Interviewer: The target is the pancreatic secretory granule membrane major glycoprotein GP2-like from Labrus mixtus, possibly just one domain of it: MSFKIQSSSVVSEIKSGIWQYNLTMKAYSDAGLQQTATLVTLNQKIWVELKTTGLGSNLVAVVIDSCWANKNKESDKLPKYDLIKTGCANPKDKSVKVKGTGEGTSSVLSFNMFQFSKSNGYVFLHCKVNLCGKKDKSCAPVCTSKHRRSARNMYLEGAPALITMAWTS

The starting design is an 84-residue minibinder: GYIEIGGVKFDAEKVRELFRILRKYGIDPDKIEVDNADDYLLALYIYLKRKDDISEEDRRRARELLRELAREEREAMEERRRRQ

Backbone model:
Amino acid sequence: MSFKIQSSSVVSEIKSGIWQYNLTMKAYSDAGLQQTATLVTLNQKIWVELKTTGLGSNLVAVVIDSCWANKNKESDKLPKYDLIKTGCANPKDKSVKVKGTGEGTSSVLSFNMFQFSKSNGYVFLHCKVNLCGKKDKSCAPVCTSKHRRSARNMYLEGAPALITMAWTS
Amino acid sequence: GYIEIGGVKFDAEKVRELFRILRKYGIDPDKIEVDNADDYLLALYIYLKRKDDISEEDRRRARELLRELAREEREAMEERRRRQ
């Protein structure tokens, strides 16, 4: 079973707050982020980069707050499959890894491709992303087996930005 | 009048009022060293955002001033592009 990514790069222009920036979501088939992913088979490892541009790169960091998949373009429809919760990889899927979140303007989510048991031919990957001001404090969430802590009080805006990527089979 | 920051002219009254609020809470706008007006305003906002003891009135007013100054900067940059 394989999925075609309808667009390997999705761009969202964020203009709702004081600060305007672009948020990009791009899928890759390799850890080095060299080969864009256009066709993905079940259990294939995928790297998804969330990147911001338009603000000073030494001033802000990208924090992936949450990522999940469902069968709908509407992000709140069930069933959903959680990949990242409160900045941290969902422990129920050991293939999920998060790299670079809260450190710079790019963060990478990786996971093994999955499918819903009752497929309608679509998988939508949704991510909520915050920008964090880097001055003198860490933006990286703490993800341990006993403790989870986010950097919510350092976010530039009060609400995360939503970005969505569509995959078809 | 106007105050020039990073090659961009800003409303002097708005800048003075913003700086007064920032200095009231220990943020020295003269010590922020960045290459351009965009990054300067963003740095001021980040320092303001991180202060826990700012009154709600001062935070709201400073946020409004920053929003207006950021708009002025964007308009100034757009005007420079169109002159070609």

Where do they meet?

Designer: The binder's second and third helices lie against a site made mostly of loops. The target offers hydrophobic Ile18, Trp19, Leu55, Leu59 and Leu156, plus a charged stretch from Lys134 to Lys137. All structures and binding effects here are computed and would need experiments to confirm them.

Interviewer: Edited residues are always the binder's, and the partners we name are the target's. Take R50E+R74Q. Arg50 hydrogen-bonds to the Gly133 backbone and lies against Lys135, Met154 and like-charged Lys137; Arg74 rests on Gln20. Your predicted verdict: help, hindrance or neither?

Designer: Neither, really, so the starting sequence remains the working design. Glu50 forms a salt bridge with Lys135 but sits near Asp136, perhaps trading one repulsion for another. Gln74 only grazes Ile18 and Gln20.

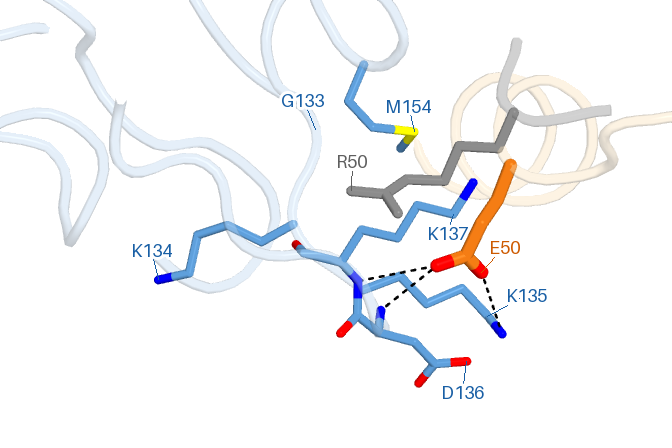
R50E beside target Gly133 to Lys137 and Met154, with the old side chain gray, the new one orange and target residues blue. Dashes in these pictures mark polar contacts in a single prediction; the text follows the consensus of the predictions, so the two can differ.

Interviewer: D38E+D39N, where Asp38 brushes Trp19, and Asp39 touches Leu59 and hydrogen-bonds to the Gly56 backbone: keep or toss?

Designer: Keep both; predicted binding improves. Glu38 reaches lightly toward Gln20, Gly54 and Leu55 as well, while Asn39 retains the old contacts. Extra reach or shedding a charge beside Leu59 could explain it.

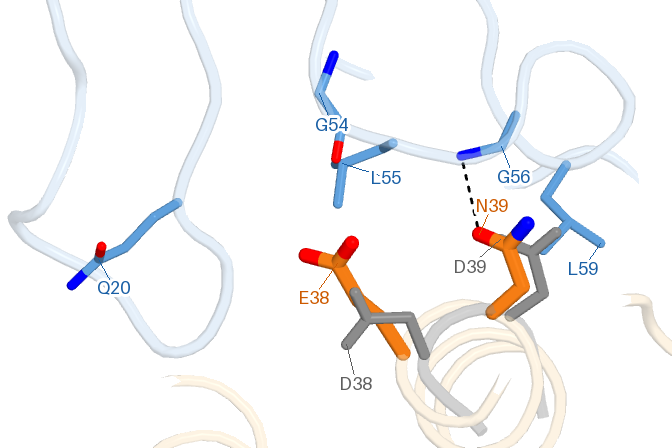
D38E+D39N with target Gln20, Gly54, Leu55, Gly56 and Leu59.

Interviewer: In N39W+R50L, Asn39 starts against Gly56 and Leu59, and Arg50 against Gly133 and Lys135. Would this mutant be expected to bind better or worse?

Designer: Far worse, and we drop it. No reliable bound arrangement emerges. Tryptophan may be too bulky, or leucine unsuited to the charged loop.

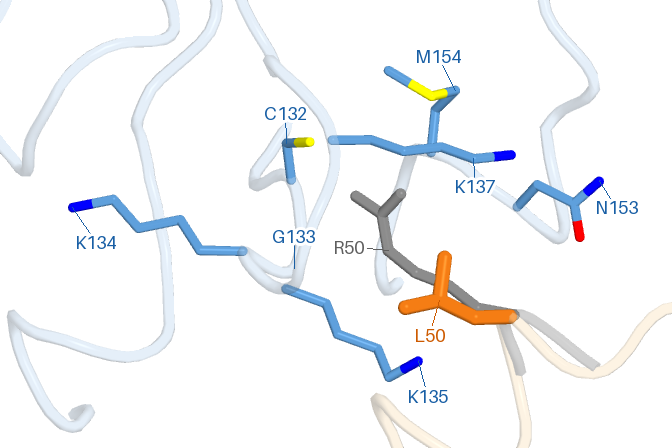
R50L laid onto the earlier design's pose, near target Gly133, Lys135, Lys137 and Met154.

Interviewer: Val34, in a binder loop, has no steady partner. Would V34E change predicted binding?

Designer: Yes, it strengthens, and Glu34 joins the working design. It pairs with Lys135, hydrogen-bonds to Asn58 and touches Leu59. These plausibly extend the interface, although binder Lys49 loses hold of Tyr155.

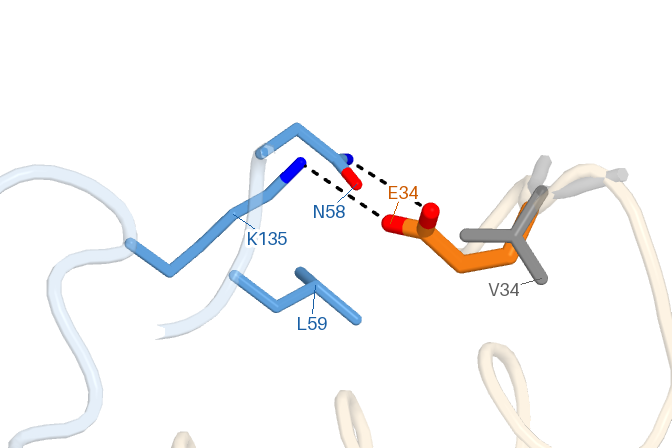
V34E with target Asn58, Leu59 and Lys135.

Interviewer: What is the computed verdict on A43T+K49F? Ala43 skims Leu59, and Lys49 now leans on Asn153.

Designer: A help, so both carry forward. Yet Thr43 only brushes Leu59 and Lys135, and Phe49 hardly meets Asn153. Binder Arg50 gains a salt bridge with Asp136, while Glu34 lets go of Asn58 and Leu59. The contacts offer no clear explanation.

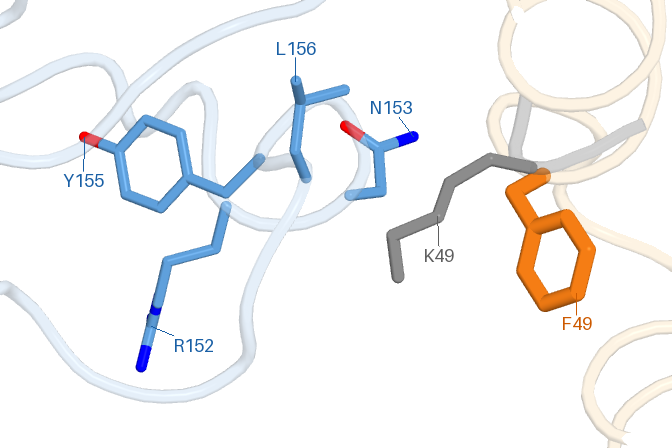
K49F with target Arg152, Asn153, Tyr155 and Leu156.

Interviewer: Tyr45 nestles against Ile18, Trp19 and Leu156, hydrogen-bonding to the Leu156 backbone, and Phe49 grazes Asn153. Keep or toss Y45F+F49Y?

Designer: Toss; modelled binding worsens. Phe45 preserves the packing without the hydrogen bond, and Tyr49 still only grazes Asn153. This pair alone cannot tell us which edit is responsible.

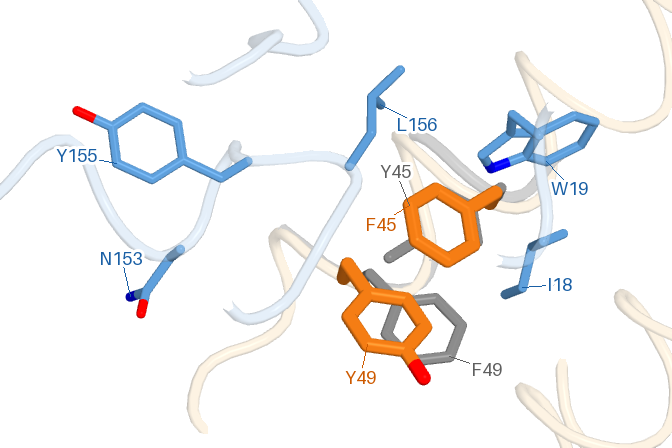
Y45F+F49Y with target Ile18, Trp19, Asn153, Tyr155 and Leu156.

Interviewer: Suppose that same Tyr45, on Ile18, Trp19 and Leu156, gets Y45V. Better or worse in the prediction?

Designer: Much worse, so tyrosine stays. Valine scarcely reaches those three residues, and binder Leu42 slips off Leu59. A large ring seems necessary to fill this hydrophobic patch.

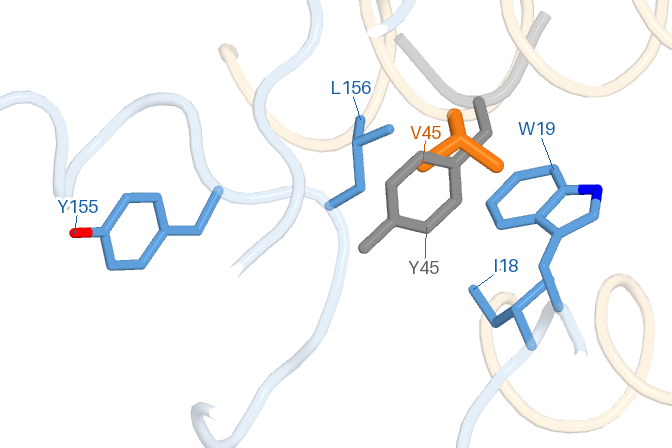
Y45V with target Ile18, Trp19, Tyr155 and Leu156.

Interviewer: Would F49K, restoring lysine where Phe49 brushes Asn153, be expected to bind any differently from the working design?

Designer: No, essentially no differently, and Phe49 remains. Lysine makes only glancing contact with Arg152, Asn153 and Tyr155. That suggests the earlier gain from A43T+K49F owed more to Thr43.

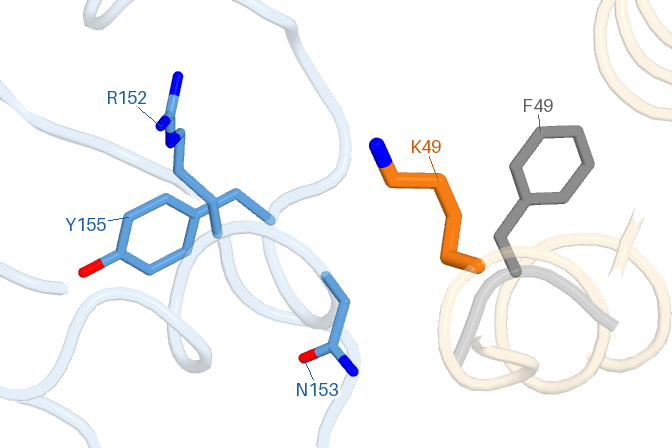
F49K with target Arg152, Asn153 and Tyr155.

Interviewer: Asn39 sits on Leu59, while Arg50 pairs with Asp136 and lies along Lys137. Is N39D+R50F a predicted help, a hindrance or neither?

Designer: A major hindrance, and it is discarded. The binder finds no convincing placement. Since the starting design accommodated Asp39, I suspect Phe50, which cannot make polar bonds with the charged loop, though it isn't tested alone.

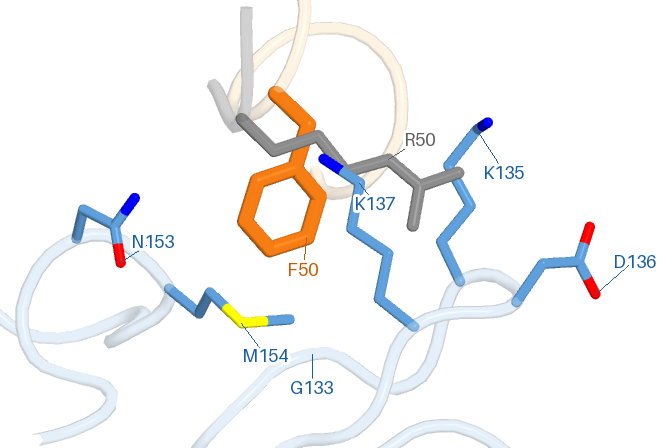
R50F with target Gly133, Lys135, Asp136, Lys137, Asn153 and Met154.

Interviewer: L42S+L66M: keep or toss? Leu42 contacts Trp19, Leu55, Leu59 and Leu156, while Leu66 just reaches Ile18.

Designer: Toss; computed binding falls sharply. Ser42 hydrogen-bonds to Trp19 and Ser57, and Met66 settles on Ile18, but the leucine's packing is gone and binder Leu41 leaves Trp19. Probably the new polar bonds cannot repay that lost hydrophobic burial.

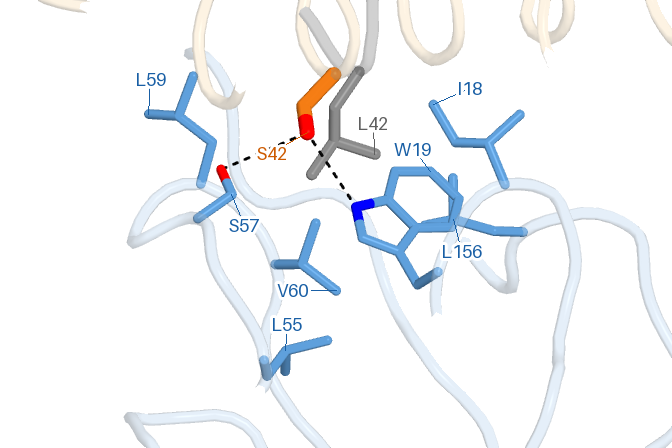
L42S with target Trp19, Leu55, Ser57, Leu59 and Leu156.

Interviewer: Glu38 lightly touches Trp19, Gly54 and Leu55, and Ala70 sits against Trp19. Would E38Y+A70E make expected binding better or worse?

Designer: Far worse, so neither is kept. Tyr38 lies on Trp19 and Leu55 and hydrogen-bonds to the Gln20 backbone, while Glu70 meets Ile18 and Trp19. Despite the added contacts, pressing a charge against hydrophobic residues may be costly, or the larger side chains may crowd Trp19.

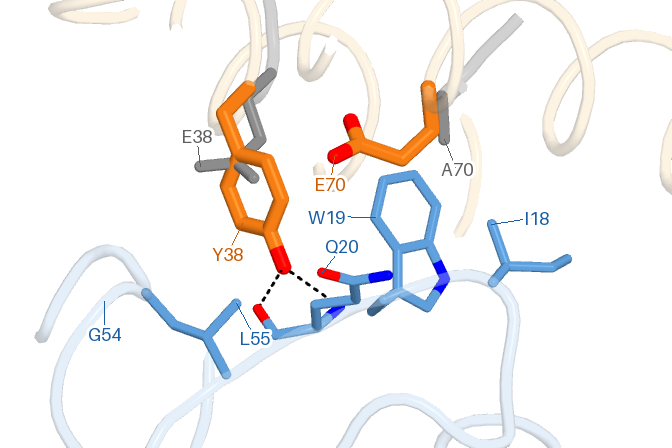
E38Y+A70E with target Ile18, Trp19, Gln20, Gly54 and Leu55.

Interviewer: Arg63, in the third helix, rests on Ile18. Would R63F alter the modelled binding?

Designer: Yes, it weakens greatly, and arginine stays. Phe63 barely reaches Ile18. A rigid ring may be unable to follow the path of arginine's long, flexible chain, though that small contact change hardly explains so large a loss.

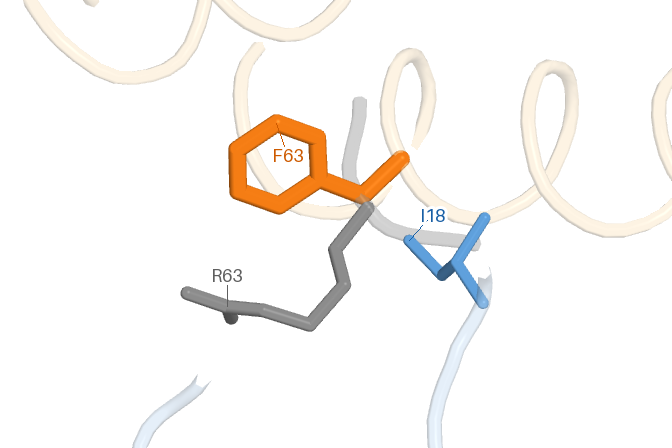
R63F with target Ile18.

Interviewer: What is your predicted verdict on Y45F by itself, with Tyr45 again on Ile18, Trp19 and Leu156?

Designer: Neither help nor hindrance, so Tyr45 remains. Phenylalanine keeps all three partners and loses the backbone hydrogen bond, so the ring appears to matter more than the hydroxyl. The setback with Y45F+F49Y therefore probably came from Tyr49 or the combination.

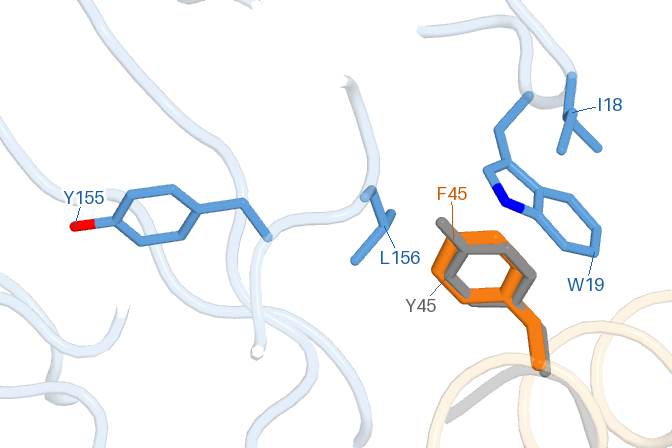
Y45F with target Ile18, Trp19, Tyr155 and Leu156.

Interviewer: Glu34 now holds only its salt bridge with Lys135. E34P: keep or toss?

Designer: Either; predicted binding is about the same, and we stay with glutamate. Proline has no steady partner, so the bridge looks dispensable at this stage. Perhaps V34E helped through contacts since lost, or by removing valine from that loop.

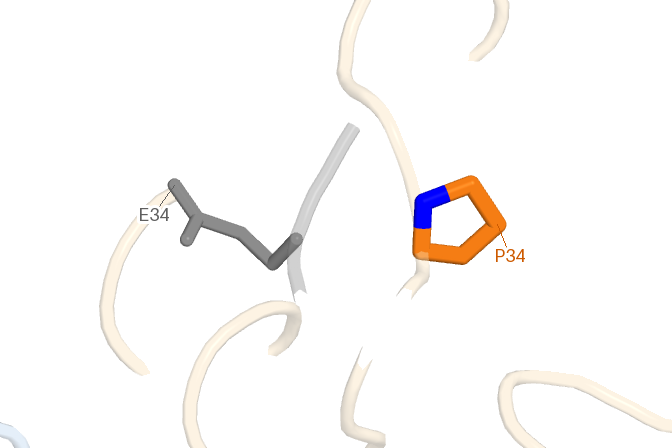
E34P, with the old binder laid onto the new pose and no target residue near enough to draw.

Interviewer: Asn39 touches Leu59, and Ile46 lies against Leu59 and Gly133. Would N39W+I46H be predicted to bind better or worse?

Designer: Much worse, and it is set aside, with no dependable bound structure. Polar histidine may be a poor substitute for isoleucine against Leu59. But both mutants containing Trp39 lose their placement, so its bulk is also suspect.

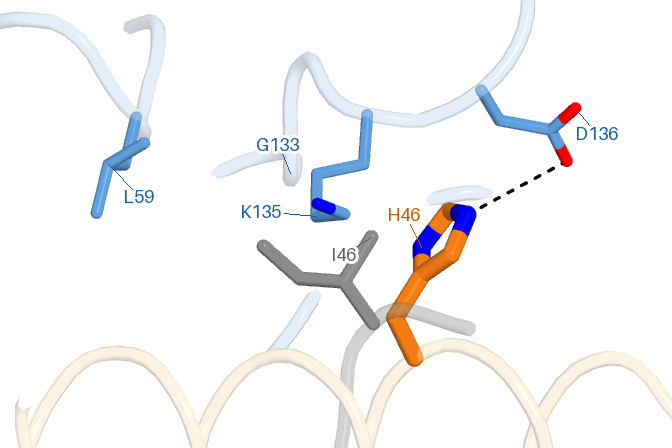
I46H with target Leu59, Gly133, Lys135 and Asp136.

Interviewer: Back to Arg63 on Ile18. Would R63L be expected to bind differently?

Designer: Yes, more weakly, though the loss is smaller than with phenylalanine. Arg63 stays. Leucine leaves Ile18 for acidic Glu157, whose charge it cannot complement. Both substitutions suggest this spot prefers length and a positive charge to plain hydrophobicity.

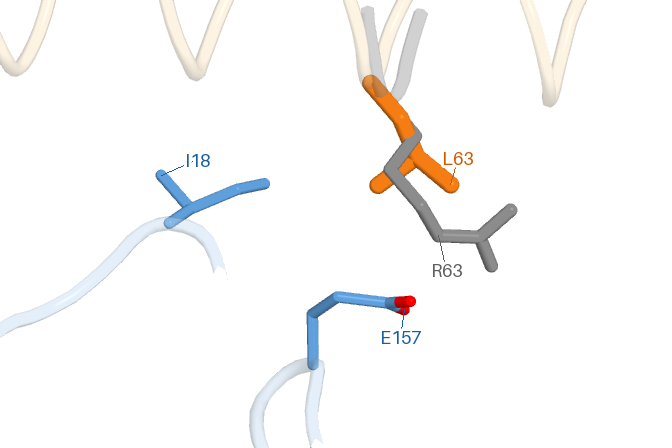
R63L with target Ile18 and Glu157.

Interviewer: Phe49 and the loop residue Asp52 each just brush Asn153. What is the computed verdict on F49W+D52M?

Designer: A help, and both are kept. Trp49 lies against Glu157 and hydrogen-bonds to it, Met52 rests on Asn153, and binder Leu66 closes onto Ile18. Two glancing contacts become firmer ones, which likely explains the gain, though neither edit can claim it alone.

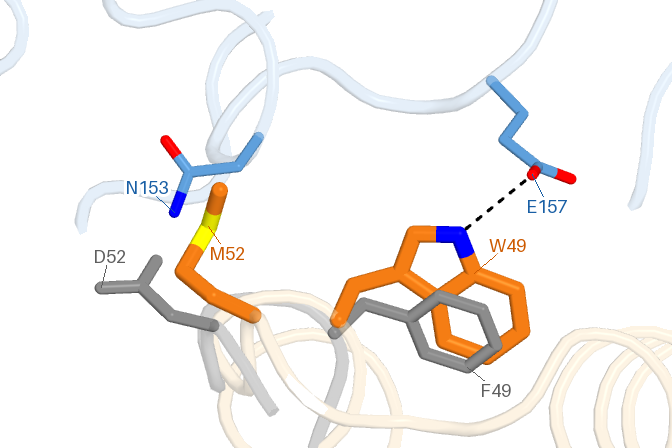
F49W+D52M with target Asn153 and Glu157.

Interviewer: Which design comes out best overall?

Designer: That one, carrying V34E+D38E+D39N+A43T+F49W+D52M, where position 49 began as lysine. It is predicted to bind far better than the start, with a confidently modelled interface.

Its sequence is: GYIEIGGVKFDAEKVRELFRILRKYGIDPDKIEEDNAENYLLTLYIYLWRKMDISEEDRRRARELLRELAREEREAMEERRRRQ

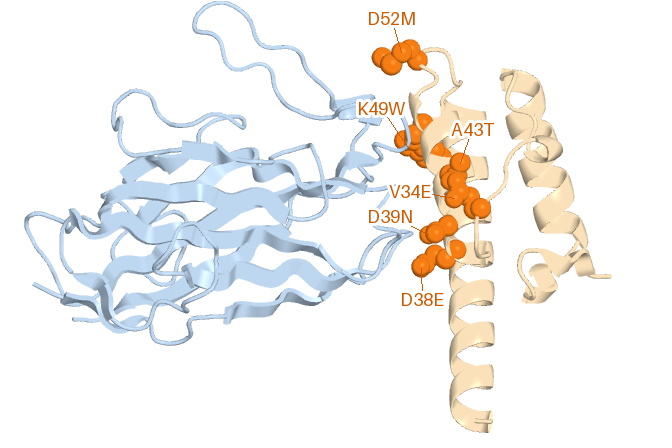
The final complex, with the target pale blue, the binder pale orange and side chains that differ from the start as orange spheres.

Interviewer: So what does this target want from a binder?

Designer: The predictions favor a hydrophobic center on the second helix. Binder Leu41, Leu42 and Ile46 cover the target's Trp19, Leu55 and Leu59, and an aromatic ring at 45, tyrosine or phenylalanine, spans Ile18, Trp19 and Leu156.

Around that, they favor a long, positive arginine at binder position 63, which finally touches target Ile18 and pairs with Glu157. Position 50 seems to need a polar side chain for the target's Gly133 to Lys137 loop. At the edges, the favored binder residues are Glu38 with Asn39, Thr43 beside target Lys135, and Trp49 with Met52 against target Glu157 and Asn153. Position 34 accepts glutamate or proline.

The clearest things to avoid are shrinking binder residue 45 to valine and making 63 hydrophobic. On the weaker evidence of paired edits, the predictions also disfavor polar residues at 42 or 46, tryptophan at 39, hydrophobic residues at 50, and Tyr38 together with Glu70.